# Designing a minibinder against a DeoR-type helix-turn-helix domain

A protein surface that mixes greasy side chains with charged ones poses two problems at once. A partner must cover the nonpolar groups closely, yet avoid burying charges that it cannot pair. The HTH deoR-type domain-containing protein of Niabella ginsenosidivorans offers such a surface, a mostly helical stretch where phenylalanine, methionine and leucine lie among acidic and basic residues.

Target sequence: MQKFNFMIRHLFKEERRMIILDELKTKKRVVNKELADFLQVSCNTIRQDIKDLARVNRLTIVHGGALPIEPNSVR

Starting minibinder, 93 residues: SKELEELKRQARVLGLVMLRPQKIFRKKGLKFPEKSLKVMEQARREFPDIWPTEEEVEEIEGEVTEEEIKQMAKQLPQMAEVMAELIEKLKAQ

Folding the sequences together gives this model.
Amino acid sequence: MQKFNFMIRHLFKEERRMIILDELKTKKRVVNKELADFLQVSCNTIRQDIKDLARVNRLTIVHGGALPIEPNSVR
Amino acid sequence: SKELEELKRQARVLGLVMLRPQKIFRKKGLKFPEKSLKVMEQARREFPDIWPTEEEVEEIEGEVTEEEIKQMAKQLPQMAEVMAELIEKLKAQ
């Protein structure tokens, strides 16, 4: 799978954010360090993506990661 | 197995990142590469429970630049090769 790793390093920012949201949907949580390793970016890159998504109400920030927005949550 | 779960994760990610350019090209009236379409169709037919559907990809928001479209077009042949390899590896499981 070396070709996969090469491809993943060249993703657009919007594609990375789309993956974060899909991982939240399918795995119910994101752990910053684990996702950074998988997507081959810095942990700070993932933290910034998560902050941006939280600002537009797409996830809830927790220590070291993110959780889905609860249905009854009010901004 | 852990190998199968990793393959499934890679397949889903690749599906998401190929579907986004497909939606963008459709919205802009651009022709999407035939080889990429055939591999994506094969993936959906053979592994419908792994690969994302178009409905699972959010609508395109904002403006996509001509430079981004050119970069997408450049990447699509490599993505199609990776998708074909992932399909073969999934079949071997």
């Amino acid at each position: 799978m070396q070709k996969f790793n090469f491809m993943i390093r060249h993703l657009f920012k919007e594609e990375r954010r789309m993956i974060i949201l899909d991982e939240l949907k399918t795995k119910k949580r994101v752990v910053n360090k684990e996702l950074a390793d998988f997507l081959q970016v810095s942990c700070n890159t993932i933290r910034q993506d998560i902050k941006d998504l939280a600002r537009v109400n797409r996830l809830t920030i927790v220590h070291g990661g993110a959780l889905p927005i609860e249905p009854n949550s009010v901004r | 197995s852990k190998e199968l779960e990793e393959l499934k994760r890679q397949a889903r990610v690749l599906g998401l990142v190929m579907l986004r350019p497909q939606k963008i090209f459709r919205k802009k009236g651009l022709k999407f590469p035939e080889k990429s379409l055939k591999v994506m169709e094969q993936a959906r037919r053979e592994f419908p429970d792994i690969w994302p559907t178009e409905e699972e990809v959010e609508e395109i928001e904002g403006e996509v630049t001509e430079e981004e479209i050119k970069q997408m077009a450049k990447q699509l042949p490599q993505m199609a090769e990776v998708m074909a390899e992932l399909i073969e590896k999934l079949k071997a499981q």

All structures and binding outcomes here are computed predictions, and none comes from a laboratory measurement. The binder meets the target with its first helix, its third helix and a loop. Each design applies one or more swaps to the template, the best binder so far, and is compared with it.

## I60V

The binder's loop residue Ile60 has no lasting contact with the target. Shortening it to valine leaves predicted binding about the same. Val60 finds no partner either, so the missing carbon probably has little to affect. The template keeps isoleucine.

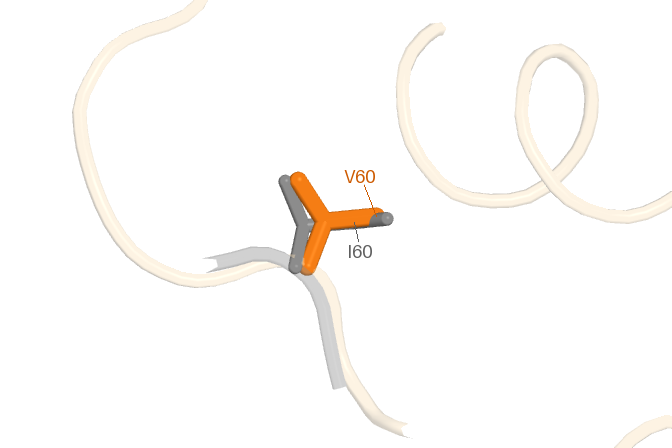
I60V with the old side chain in gray and the new in orange; target residues, blue in these close-ups, are too distant to appear here. In every panel, a dashed line is a polar contact in that particular model; some don't hold up in repeat predictions, and the text doesn't count them.

## V82I

Val82, in the binder's third helix, rests against the target's Lys3 and Phe4. Isoleucine makes no appreciable difference to predicted binding and is not adopted. It also reaches the target's Met7, but the binder's Leu14 leaves that residue and its Gln75 loses a hydrogen bond to the target backbone, so gains and losses may cancel.

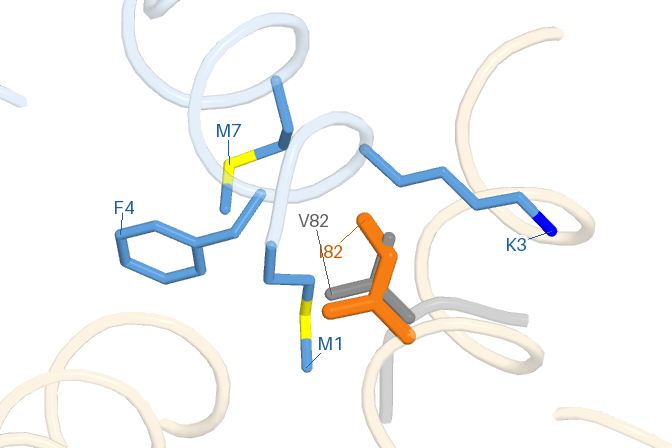
V82I beside the target's Met1, Lys3, Phe4 and Met7.

## E58I

The binder's Glu58, in the loop, forms a salt bridge with the target's Arg58. The predicted effect of isoleucine here is positive, and this design becomes the template.

Ile58 lies against the target's Leu21 and Asp22, and the binder's previously idle Ile60 now meets the target's Glu14, Arg17 and Met18. Some first-helix contacts lapse. An exposed ion pair competes with water and often contributes little, so trading it for nonpolar contact that seats the loop is a plausible source of the gain.

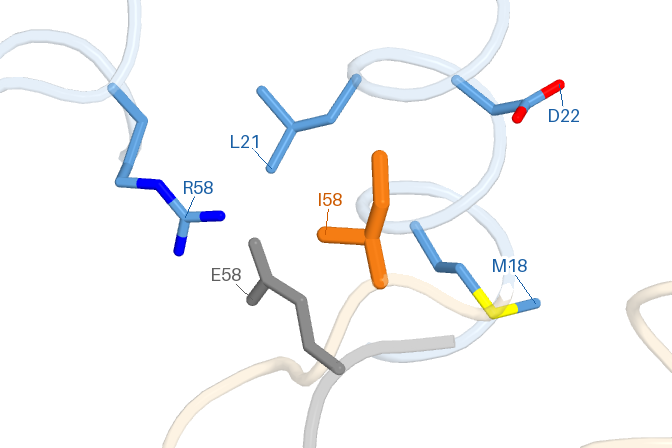
E58I among the target's Met18, Leu21, Asp22 and Arg58.

## M72F

Met72, in the binder's third helix, touches the target's Phe12. With phenylalanine, predicted binding holds steady and the template stands. The ring keeps that contact and extends to the target's Glu15, but the flexible methionine may already cover Phe12 well enough.

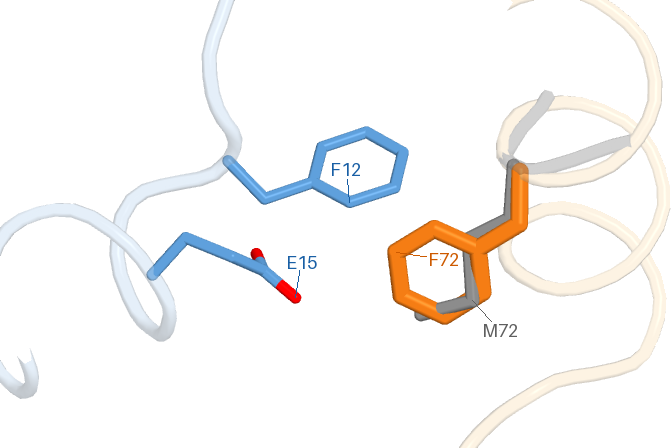
M72F next to the target's Phe12 and Glu15.

## I58L+M72L+E81M

The binder's Ile58 contacts the target's Leu21 and Asp22, its Met72 touches Phe12, and its third-helix Glu81 pairs with Lys3. The combined swaps are predicted to diminish binding and are dropped.

Leu72 stays on Phe12, but Met81 only grazes Lys3, and Leu58 retains just Leu21. The binder's Ile60 also comes off the target. Either the lost charge pair or the loosened loop could be responsible.

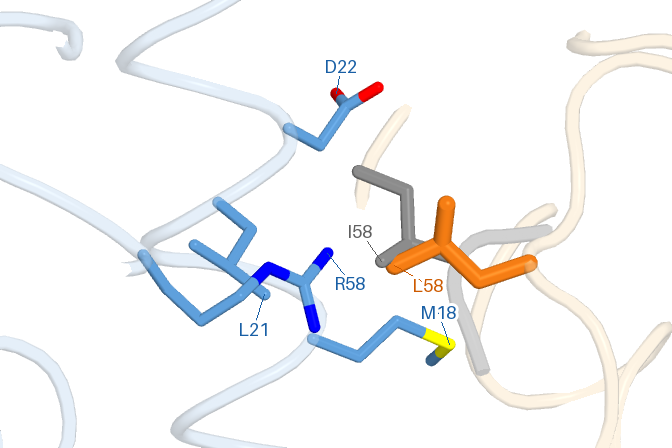
I58L with the target's Met18, Leu21, Asp22 and Arg58.

## R9L+R20D+I58T

In the binder's first helix, Arg9 pairs with the target's Glu23 and Glu34 and leans on Phe38, while Arg20 pairs with Glu15 and touches Met18. The binder's Ile58 covers the target's Leu21 and Asp22. This design is predicted to bind far more weakly and is discarded.

The model cannot place it reliably, so its contacts are unknown. Removing both arginines from an acidic surface, and substituting an acid for one, is a likely cause, although the more polar Thr58 may contribute.

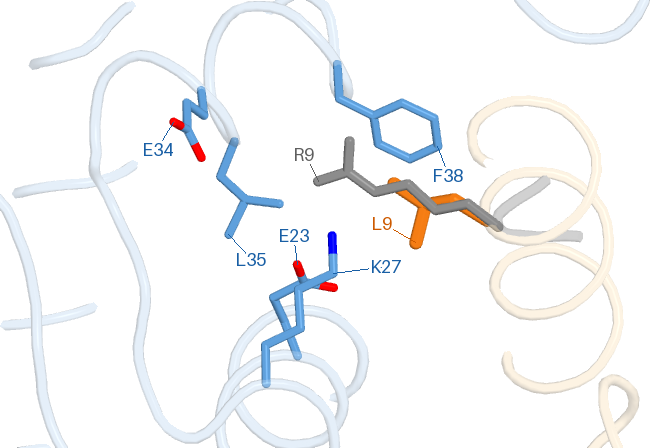
R9L with the target's Glu23, Lys27, Glu34, Leu35 and Phe38.

## E59F

The binder's loop residue Glu59 only brushes the target's Arg58. Phenylalanine has an essentially neutral predicted effect and is not retained. It settles on the target's Met18 while the binder's Ile58 loses Asp22, suggesting that the loop exchanges one contact for another.

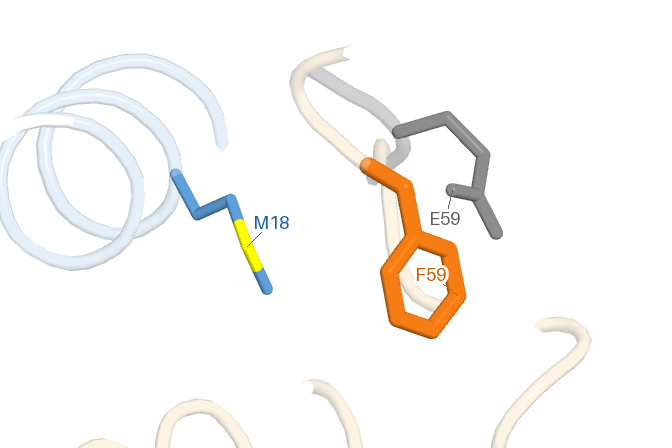
E59F near the target's Met18.

## R20M+E59R+Q71L

The binder's Arg20 lies along the target's Glu15 and Met18, pairing with the acid. Its Glu59 skims the target's Arg58, and its third-helix Gln71 touches Phe12. The predicted effect is strongly negative, so the template is unchanged.

Met20 preserves the packing without the salt bridge, Leu71 remains on Phe12, and Arg59 puts a positive charge near the target's Arg58. The binder's Ile60 loses the target's Glu14 and Met18, and its Val13 leaves Phe4. Poorer charge matching and looser packing may both matter.

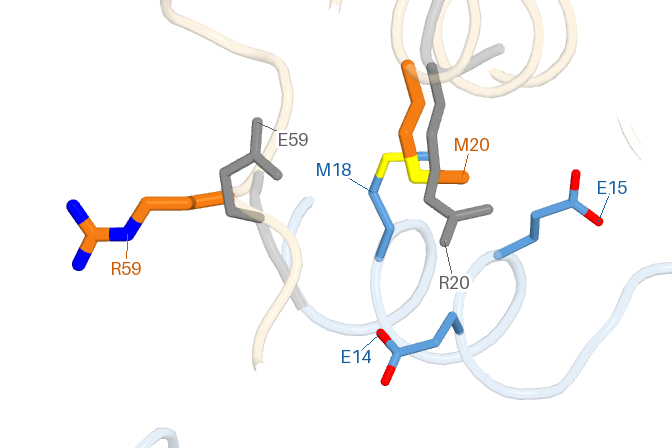
R20M and E59R with the target's Glu14, Glu15 and Met18.

## L16P+E68S+E81R

Leu16, in the binder's first helix, rests on the target's Asp22. The binder's Glu68, in the third helix, touches the target's Phe12 near Glu14, and its Glu81 pairs with Lys3. Together the swaps are predicted to diminish binding sharply, and none is kept.

Pro16 shifts to the target's Met18, Ser68 hardly reaches Phe12, and Arg81 has no regular partner. Proline lacks the backbone hydrogen that a helix uses and may distort this one, but the charge reversal beside Lys3 is also suspect.

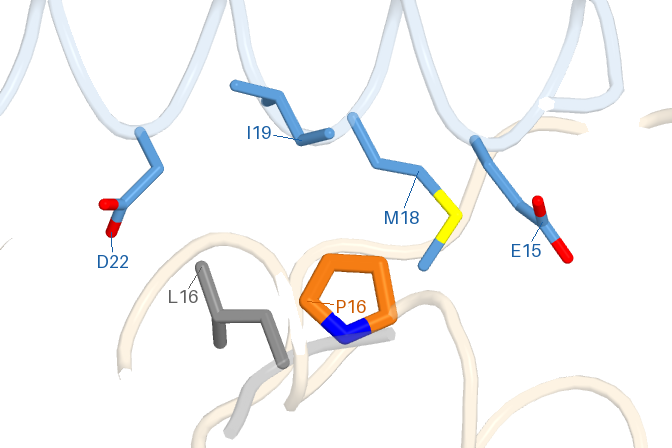
L16P with the target's Glu15, Met18, Ile19 and Asp22.

## L16K+Q78L+V82T

The binder's Leu16 touches the target's Asp22. From its third helix, Gln78 meets the target's Phe6, and Val82 meets Lys3 and Phe4. The design is predicted to bind much more weakly and is set aside.

The local contacts do not explain this, since Lys16 gains a salt bridge with Asp22 while Leu78 and Thr82 both add the target's Met7. Placing polar groups where leucine and valine sat may carry a dehydration cost. Elsewhere, contacts lapse at the binder's Arg9, Ile60 and Met72.

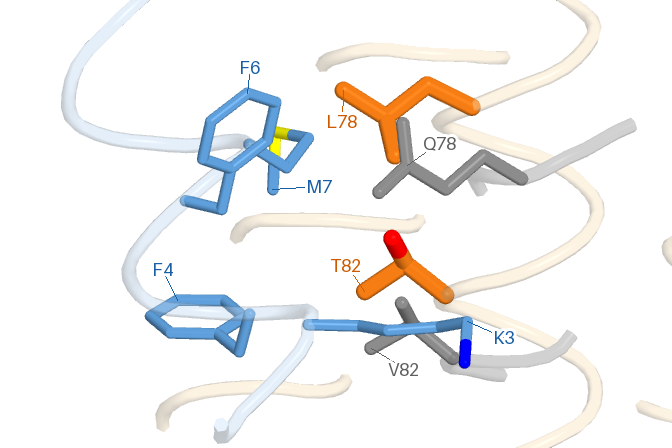
V82T and Q78L beside the target's Lys3, Phe4, Phe6 and Met7.

## I60V

In the current template, the binder's Ile60 lies on the target's Glu14, Arg17 and Met18. Valine leaves predicted binding level, and isoleucine stays. Val60 reaches the same partners, so the smaller branched side chain appears sufficient. The binder's Arg20 loses its salt bridge to the target's Glu15 without evident net cost.

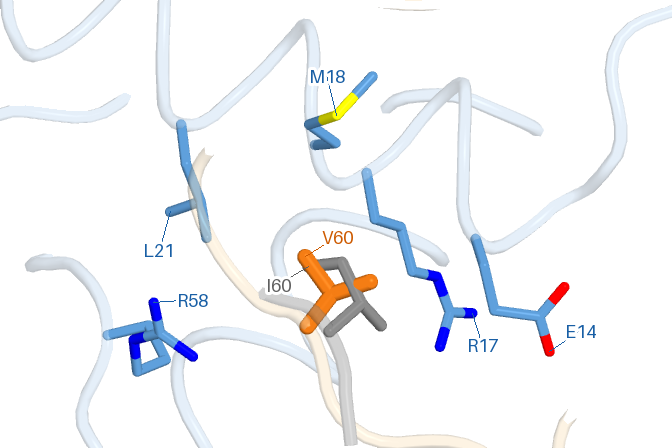
I60V among the target's Glu14, Arg17, Met18, Leu21 and Arg58.

## E56D

Glu56, in the binder's loop, now makes only glancing contact with the target's Asp22. Aspartate neither boosts nor diminishes predicted binding noticeably and is not adopted. It skims the target's Asp22 and Lys25, as might be expected of an acid at the rim of the site.

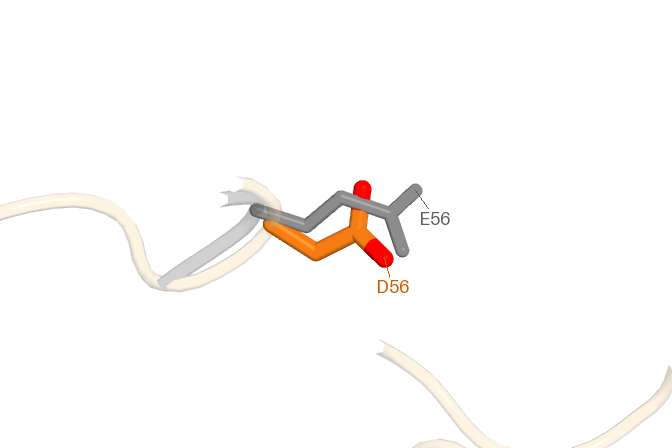
E56D, with no target residue near enough to be drawn.

## V17I+I58E+Q78K

Val17, in the binder's first helix, sits against the target's Leu11 and Ile19. The binder's Ile58 touches the target's Leu21 and Asp22, and its Gln78 touches Phe6. The predicted effect is negative, and the template is retained.

Ile17 contacts the target's Met7, Leu11 and Glu15, while Lys78 nearly loses Phe6. Glu58 recovers its salt bridge with the target's Arg58, and the binder's Ile60 lifts away. This mirrors E58I and points to the loop, though the other swaps may share the cost.

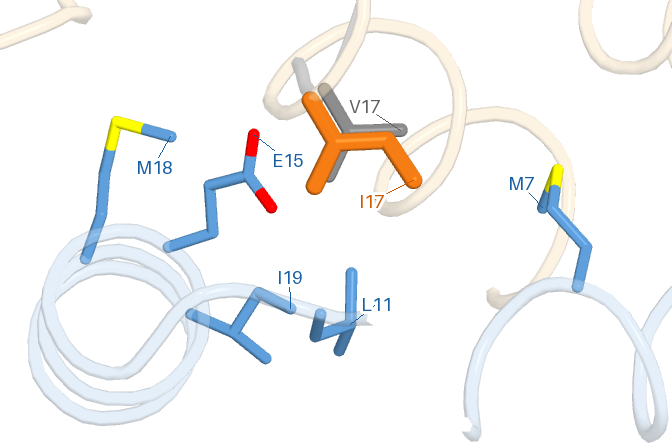
V17I with the target's Met7, Leu11, Glu15, Met18 and Ile19.

## Q10V

Gln10, in the binder's first helix, lies against the target's Phe4. Predicted binding is much the same with valine, which is not carried forward. Val10 keeps Phe4 and adds the target's Met1, so the amide seems dispensable and the extra contact of little value.

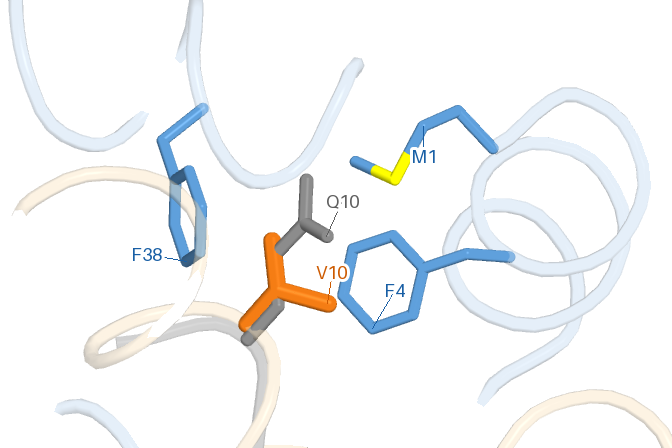
Q10V near the target's Met1, Phe4 and Phe38.

## E6Q

The binder's Glu6, early in the first helix, scarcely reaches the target's Phe38. Removing its charge has no clear predicted effect, and the template stands. Gln6 is equally peripheral, which probably explains the indifference.

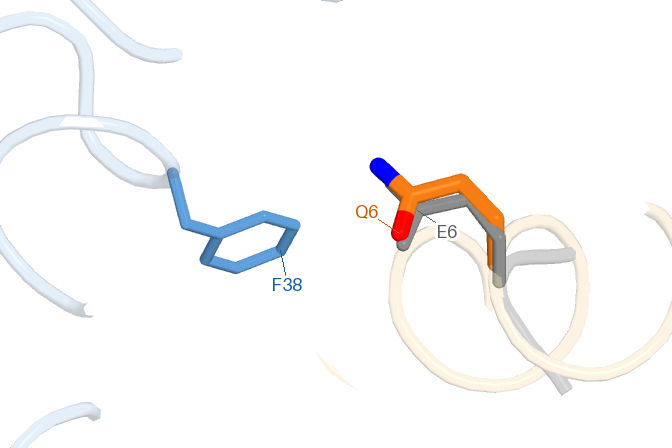
E6Q near the target's Phe38.

## V13A+E68Q+V82I

Val13, in the binder's first helix, fits against the target's Phe4, Ile19 and Phe38. The binder's Glu68 touches the target's Phe12 close to the like-charged Glu14, and its Val82 meets Lys3 and Phe4. This design is predicted to bind more tightly and becomes the template.

Ala13 keeps Ile19 and Phe38, Gln68 holds Phe12 without the charge conflict, and Ile82 adds the target's Met7. The binder's Leu16 gains the target's Met18, while its Arg9 lets go of Glu34. Relieved repulsion or a closer-seated helix could explain the gain. V82I alone was neutral on the starting template, but no single swap can be credited here.

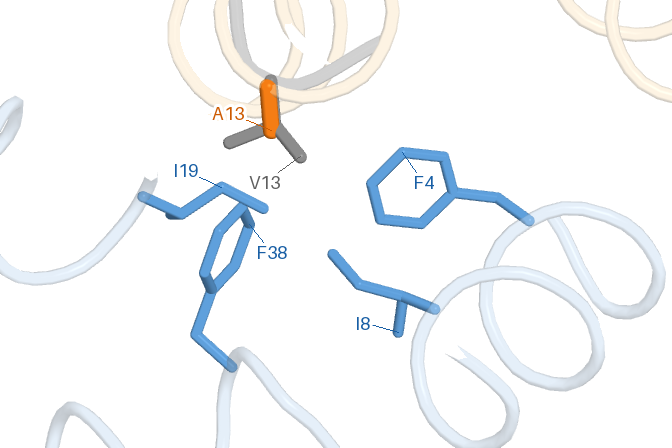
V13A with the target's Phe4, Ile8, Ile19 and Phe38.

## D49E+I60V+K89L

The binder's loop residue Asp49 has no regular target partner. Its Ile60 covers the target's Glu14, Arg17 and Met18, and its third-helix Lys89 grazes Met1. Predicted binding hardly moves, and the swaps are not kept.

Glu49 stays unengaged, Val60 keeps the same partners, and Leu89 rests on Met1. New polar contacts from the binder's Glu61 and Gln68 may be offset by its Arg20 losing the salt bridge with the target's Glu15.

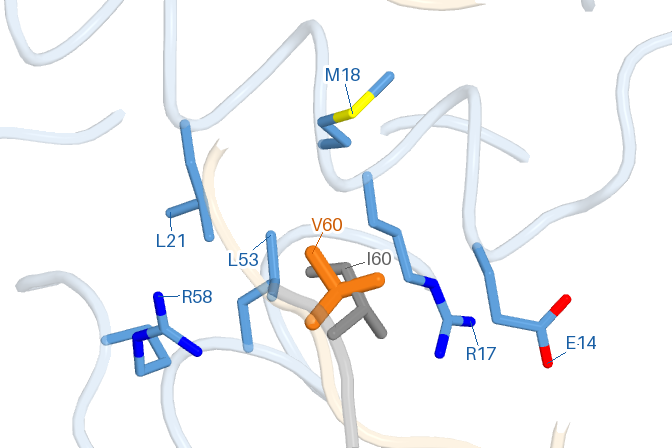
I60V with the target's Glu14, Arg17, Met18, Leu21, Leu53 and Arg58.

## What the target asks of a binder

The best design carries V13A+E58I+E68Q+V82I. It is predicted to bind far more tightly than the starting binder, with a confidently modelled interface.

Final sequence: SKELEELKRQARALGLVMLRPQKIFRKKGLKFPEKSLKVMEQARREFPDIWPTEEEVIEIEGEVTEEQIKQMAKQLPQMAEIMAELIEKLKAQ

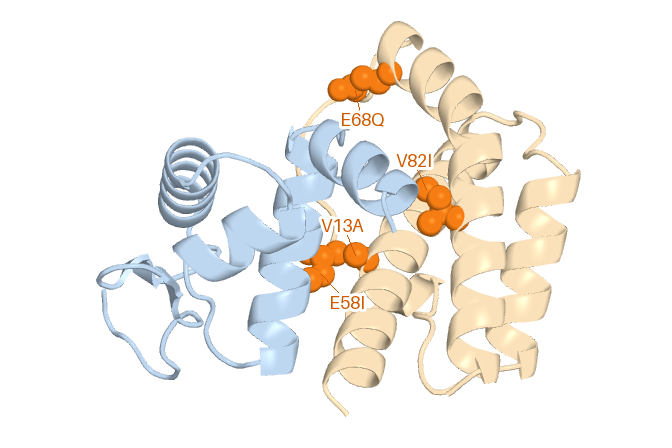
The final complex, with the target in pale blue, the binder in pale orange and the changed side chains as orange spheres.

Along the binder's first helix, the predictions favor Arg9, Arg12 and Arg20 facing the target's Glu23, Asp22 and Glu15. Between them, the binder's Ala13, Leu16 and Val17 cover a nonpolar patch formed by the target's Leu11, Met18, Ile19 and Phe38.

In the loop, the clearest predicted preference is for isoleucine over glutamate at binder position 58, against the target's Leu21. Isoleucine or valine then serves at binder position 60, beside the target's Met18.

On the third helix, the favored design surrounds the target's Phe12 with uncharged Gln68, Gln71 and Met72. The binder's Met79 and Ile82 cover the target's Met7, with Ile82 also on Phe4, and its Glu81 and Glu85 pair with the target's Lys3.

The predictions argue against combinations that remove the binder's Arg9, Arg20 or Glu81, put proline or lysine at its position 16, or unseat its loop, although those swaps were tested only in groups. Extra contacts alone often leave predicted binding unchanged, and a new salt bridge is no guarantee of a predicted gain.